# Minibinder mutations against a DUF2853 domain-containing protein

The target was a bacterial DUF2853 domain-containing protein.

Target sequence: MSKFDEKVAAYKANMEKLGIAYDADKLVICTKACGPSIYNKDGETVSGSDQTELDRVKNNYLIKKLGLTESDDLDGIINHAIETMGKSNRNKYRAIFYYICSEKVGKFPA

Starting minibinder: NIIEIIIEIIEIIINIILFIFYLYERRNRERGRRGAFDDESDPIYWRLWEIFLILDEIKHELEQQ

In silico complex, binder last:
């Protein structure tokens, strides 16, 4: 498997472990949207208790890549992803976090 | 053979691109940034990501031959 495919496979396994149904092609889109940070331990995860990281997800993914605005319930989307992955989950992978946000609003990056 | 040489060349290019990503990450950490750098403003960063994805896939396809 390619290096990218290995990451997608690991994220598929994690979504299955969490009991979250997913579309494989949409997960690939979200993994690509994360960029090369998926190969960095700090960059491939999102801390659910770090508001600075959550604000970056809001600005960099929800607004910039999905085209949402302040009129959307951005905080509600973020909180939905945290609750879906589990508040105590220490391995909230960014690609999966993005996927859950995208499914909530029905929008994926191009 | 030629296919093996191409695979080796692609591997070298991939490793150079990965090292360049490390330099972007190091620069951002030196500026006090943490976590993902999906807000990197340098368009070269994102073009290198596109190139990486293409080469990674091509290398895999050649390895299947």
């Amino acid at each position: 498997m390619s290096k990218f495919d290995e990451k997608v496979a690991a994220y598929k396994a994690n979504m299955e472990k969490l009991g979250i149904a997913y579309d494989a092609d949409k997960l690939v889109i979200c993994t690509k949207a994360c960029g090369p940070s998926i190969y960095n331990k700090d960059g491939e995860t999102v801390s659910g208790s770090d508001q600075t990281e959550l604000d970056r997800v809001k600005n960099n993914y929800l607004i910039k890549k999905l085209g949402l605005t302040e009129s959307d319930d951005l905080d509600g989307i973020i909180n939905h992803a945290i609750e879906t992955m589990g508040k105590s989950n220490r391995n909230k992978y960014r690609a999966i976090f993005y996927y859950i946000c995208s499914e909530k609003v029905g929008k994926f990056p191009a | 053979n030629i296919i093996e040489i191409i695979i080796e060349i692609i591997e070298i290019i991939i490793n150079i691109i990965l090292f360049i990503f490390y330099l972007y990450e190091r620069r951002n950490r030196e500026r006090g940034r943490r976590g993902a750098f999906d807000d990197e403003s340098d368009p070269i960063y994102w073009r290198l990501w596109e190139i990486f994805l293409i080469l990674d896939e091509i290398k895999h396809e050649l390895e299947q031959q």

All structures and changes in binding were computed, not measured.

## Trial 1: F21Y+W49V

F21Y+W49V made the predicted binding far weaker. In the parent, the best design so far, F21 rested on target P36. W49 lay against target F4, G35, P36, I38 and Y39 and hydrogen-bonded to the K32 backbone. The variant could not be placed reliably, plausibly because valine was too small to cover that surface.

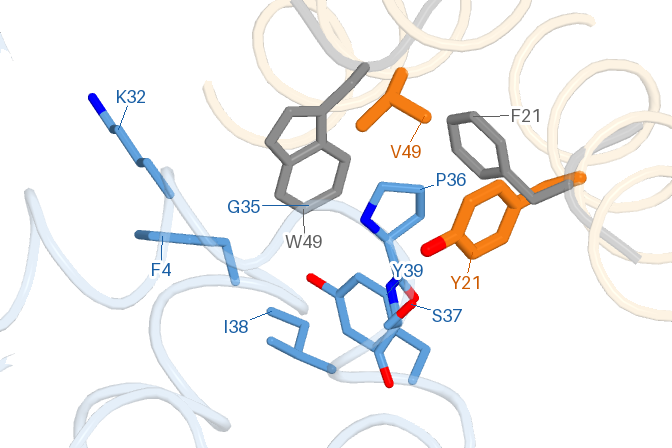
W49V and F21Y overlaid on the parent's pose near target F4, K32, P36 and Y39, with old side chains gray, new ones orange and target residues blue. Here and below, any dashes link polar atoms that lie close in one sampled model; the text goes by what most predictions agree on, which may be fewer bonds.

## Trial 2: L18Q+G35H+L53W

The modeled complex suggested that L18Q+G35H+L53W loosened binding. W53 kept leucine's partners, target F4 and K32, while binder positions 18 and 35 lost their faint contacts. The binder shifted, and its W49 left target F4 and I38, perhaps displaced by the second bulky ring.

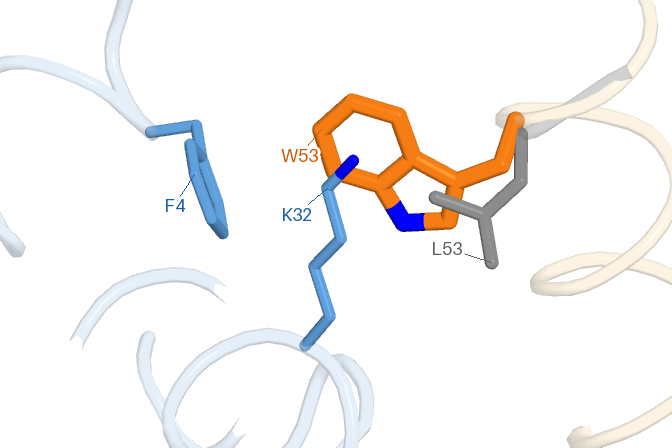
L53W beside target F4 and K32, with the parent overlaid on the new pose.

## Trial 3: F21L+F52H

The F21L+F52H variant was predicted to perform worse than the parent. L21 still met target P36, but H52 kept only Y39 of phenylalanine's two target partners, losing K3. Binder D56 also lost K3. The smaller, more polar ring may have supported that lysine poorly.

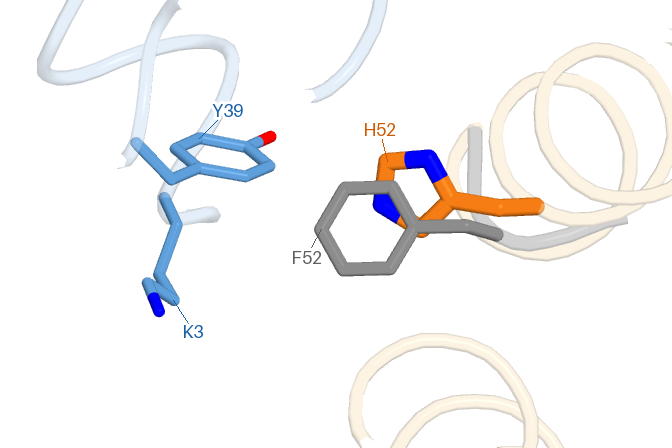
F52H with target K3 and Y39.

## Trial 4: R34A+F52I

R34A+F52I left the modeled binder less sticky. Binder position 34 lost its backbone hydrogen bond to target R56, and I52 held neither target K3 nor Y39, as the pose moved. Branched isoleucine probably lacked the ring's reach.

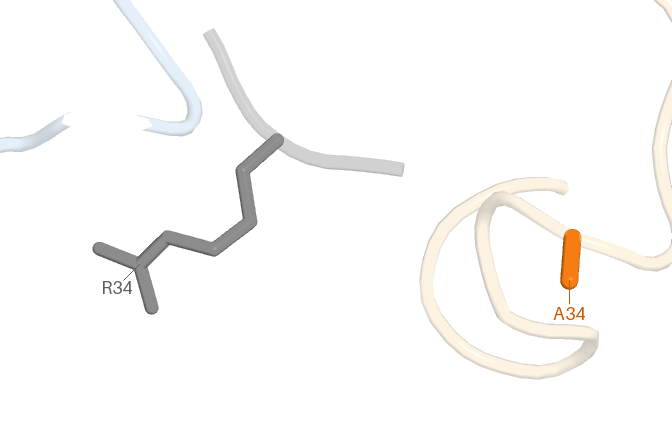
R34A, with the parent overlaid on the new pose.

## Trial 5: L53R+D56K

With L53R+D56K, the predicted hold was much looser, and no dependable pose emerged. L53 had touched target F4 and K32, while D56 had hydrogen-bonded to target S2 and the backbone of K3 and F4. Aspartate suits the exposed amides at the start of a helix. Lysine cannot accept those bonds, and both new positive charges would have neighbored target lysines.

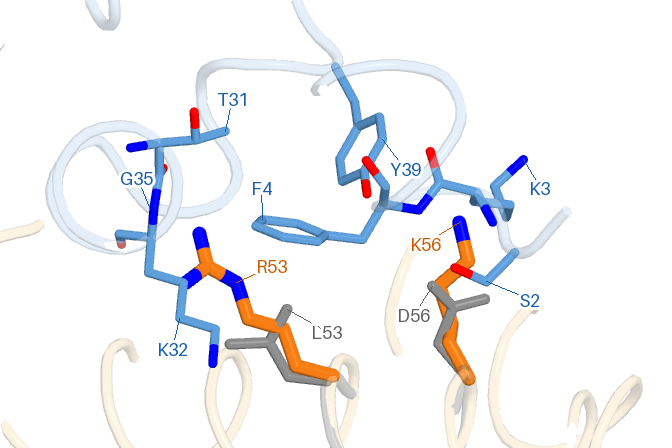
L53R and D56K overlaid on the parent's pose near target S2, K3, F4 and K32.

## Trial 6: D39E+W46M

Under D39E+W46M, the computed affinity fell. Binder position 39 traded contact with target N60 for glancing approaches to A33 and K65. M46 lost tryptophan's contact with target G35, possibly because a flexible chain covers exposed glycine backbone less well than a flat ring.

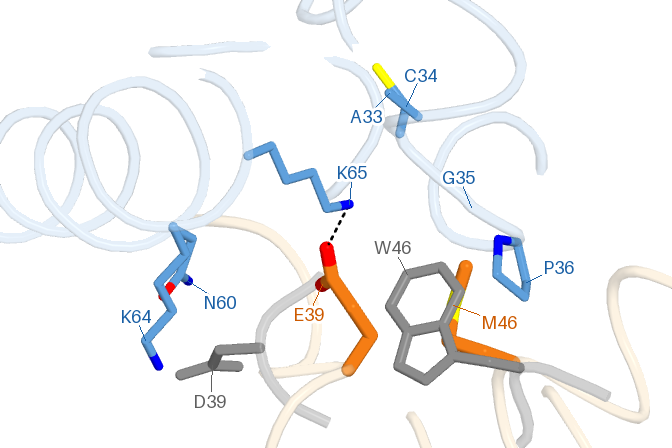
W46M and D39E near target A33, G35, N60 and K65.

## Trial 7: L18V+A36L+D38N

L18V+A36L+D38N was predicted to make the binder stick less tightly. In its loop, A36 had nestled against target G43 and R94, whereas L36 only grazed S37. Neutral N38 lost aspartate's contact with target N60 and hydrogen bond to Y98. V18 no longer brushed target K3. The loop seemed sensitive to size, charge or both.

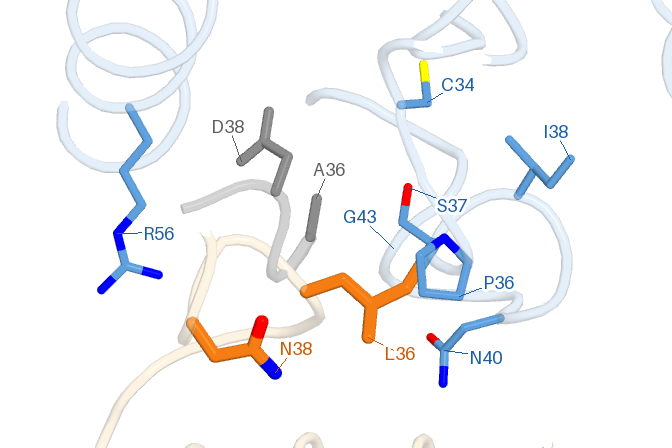
A36L and D38N near target S37, G43 and R56.

## Trial 8: G35Q+F52L

Modeling indicated that G35Q+F52L weakened binding. Q35 skimmed target R56 instead of D42, G43 and E53, and binder R34 lost its backbone bond to R56, perhaps because the loop needed glycine's flexibility. L52 gave up target K3 and scarcely reached Y39.

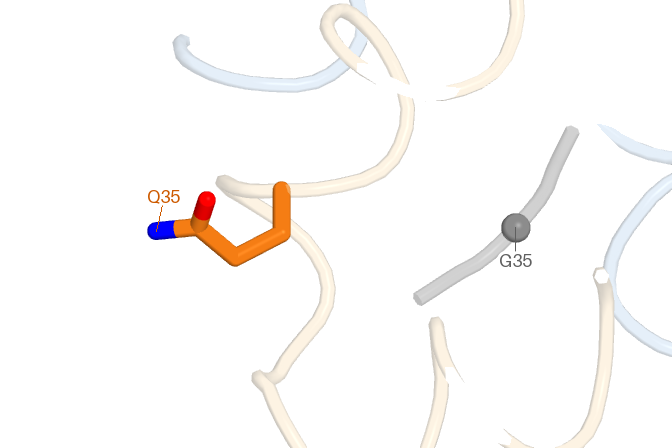
G35Q, with the parent overlaid on the new pose.

## Trial 9: E25H+F52L

In the predictions, E25H+F52L fared worse than the parent. On the binder's first helix, H25 leaned on target P36 in place of glutamate's hydrogen bond to N40. L52 again lost most of phenylalanine's contact, and binder D56 lost its bond to target S2.

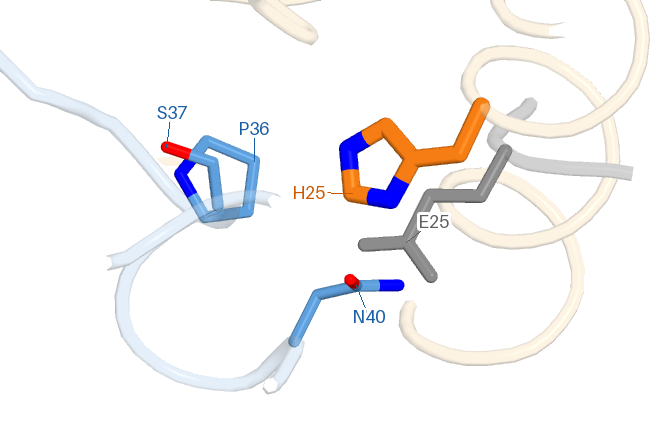
E25H with target P36, S37 and N40.

## Trial 10: F37E+H60D

F37E+H60D rendered the modeled binder stickier, and this variant became the parent. Near the end of the second helix, D60 kept histidine's contacts with target M1 and S2 and added a hydrogen bond to the M1 backbone. That bond may have outweighed repulsion from target D5. E37 made no lasting contact where phenylalanine had brushed target S37. The pose shifted, bringing binder W46 onto target K65 but breaking the bonds from binder E25 and R34.

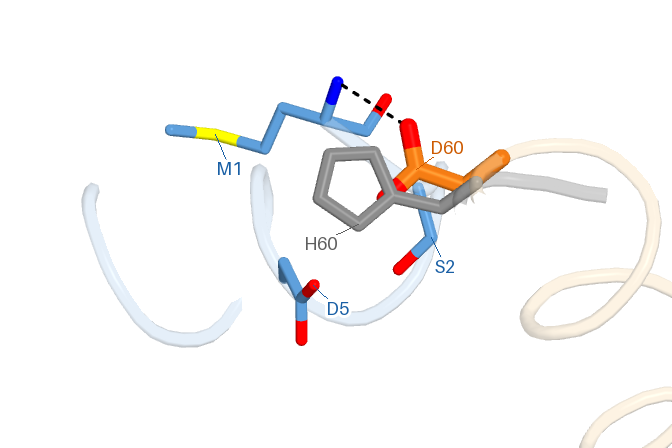
H60D with target M1, S2 and D5.

## Trial 11: D56K+D60E

D56K+D60E sharply loosened the predicted hold. K56 formed a salt bridge with target D5 and still touched F4, but lost aspartate's hydrogen bonds. E60 left target M1 and S2 while remaining near the like charge of D5. The binder moved, and its new charge pairs apparently could not replace bonds to the target backbone.

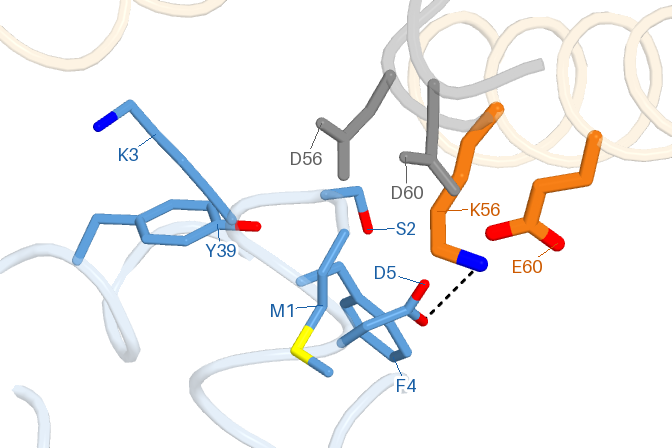
D56K and D60E near target M1, S2, K3, F4 and D5.

## Trial 12: N28A+D39E+W49F

With N28A+D39E+W49F, the computed affinity rose, and all three were carried forward. E39 formed a salt bridge with target R56 where aspartate had by now lacked a stable partner, and binder D38 also paired with R56. F49 lay against target K32, G35 and P36, giving up F4, I38, Y39 and tryptophan's hydrogen bond. Binder position 28 stayed clear of the target. The new salt bridges may have offset the smaller ring's losses.

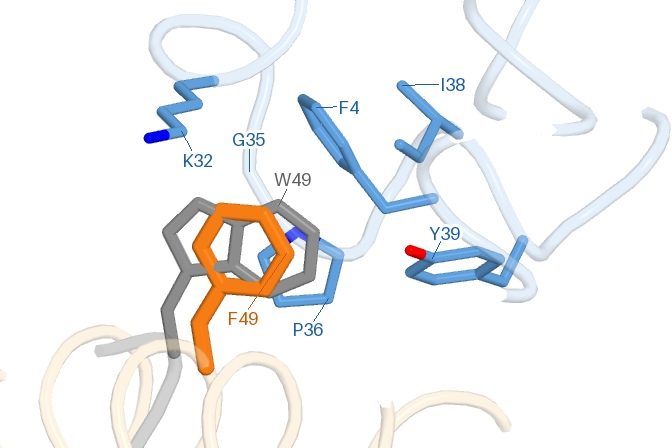
W49F among target F4, K32, G35, P36, I38 and Y39.

## Trial 13: I17L+E39Q

I17L+E39Q was predicted to tighten binding, giving the next parent. Neutral Q39 lost the salt bridge and only skimmed target S37 and R56. Neither residue at binder position 17 made lasting target contact. The contacts did not explain the gain.

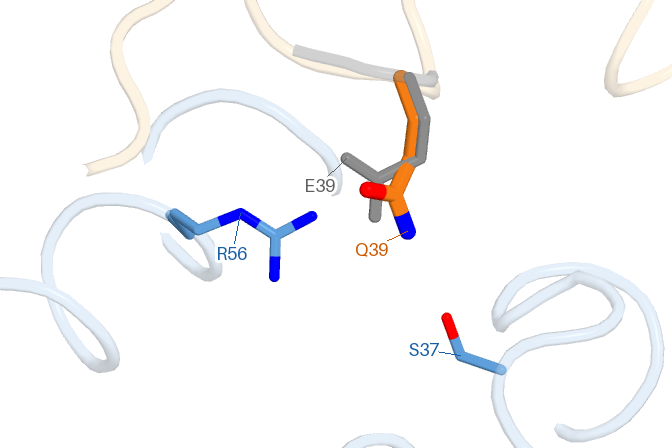
E39Q with target S37 and R56.

## Trial 14: R31Q+E40D+F49W

The model suggested that R31Q+E40D+F49W loosened binding. W49 regained its broad footprint and bond to the target K32 backbone, and binder position 31 remained out of contact. The shorter D40 hydrogen-bonded to target N60 but lost glutamate's salt bridge with R56, while binder D38 lost both partners. The loop's losses may have outweighed the larger ring's gains.

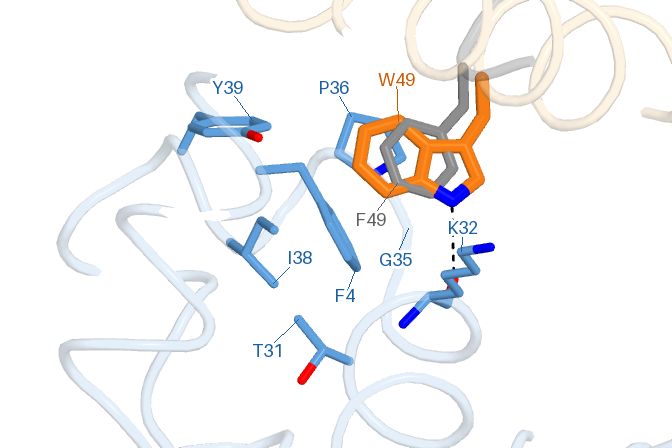
F49W among target F4, K32, G35, P36, I38 and Y39.

## Trial 15: E40K+Y45F

E40K+Y45F fell short of the parent in predicted binding. K40 bonded to the target C34 backbone but could not pair with positive R56, and binder D38 again lost target R56 and N60. F45 kept target P36 but lacked the hydroxyl that had bonded to S37.

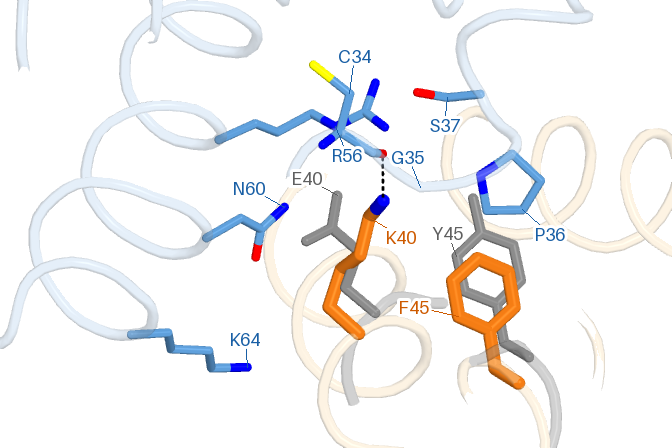
E40K and Y45F near target C34, P36, S37, R56 and N60.

## Trial 16: E25K+E40F

E25K+E40F made the modeled binder less sticky. K25 stayed against target N40 but lost glutamate's hydrogen bond to S37. F40 touched target N60 but offered no charge to R56. Binder D38 came away as with every replacement of E40, suggesting that the two acids worked together.

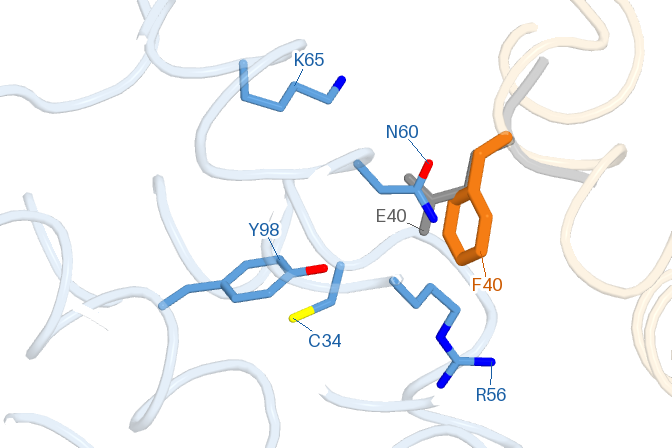
E40F near target C34, R56, N60, K65 and Y98.

## The resulting design

The best design came from trial 13 and carried I17L+N28A+F37E+D39Q+W49F+H60D. It was predicted to bind far better than the start, with a confidently modeled interface.

Final minibinder: NIIEIIIEIIEIIINILLFIFYLYERRARERGRRGAEDQESDPIYWRLFEIFLILDEIKDELEQQ

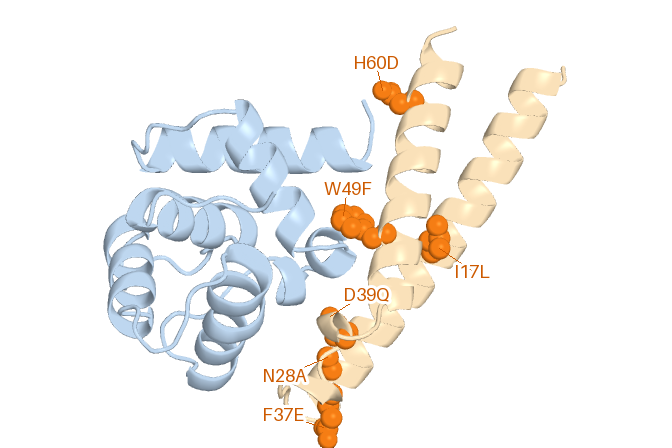
The final complex, with the target pale blue, the binder pale orange and side chains that differ from the start as orange spheres.

## What the target wants

Because mutations were always combined, individual preferences remained inferences. The predictions favored aromatic binder residues F21, Y45, W46 and F49 around target G35 and P36, with F52 against target K3 and Y39 and leucine at 53 against target F4.

They also favored acids on either side of this core. Binder D56 and D60 hydrogen-bonded to the target's N-terminal backbone, while D38 and E40 paired with target R56 and touched N60. Binder E25 and Y45 bonded to target S37.

The predictions argued against lysine at binder position 56, valine at 49, replacing F52 or E40, and enlarging G35 or A36 in the binder's loop. Extra contacts alone did not ensure tighter predicted binding.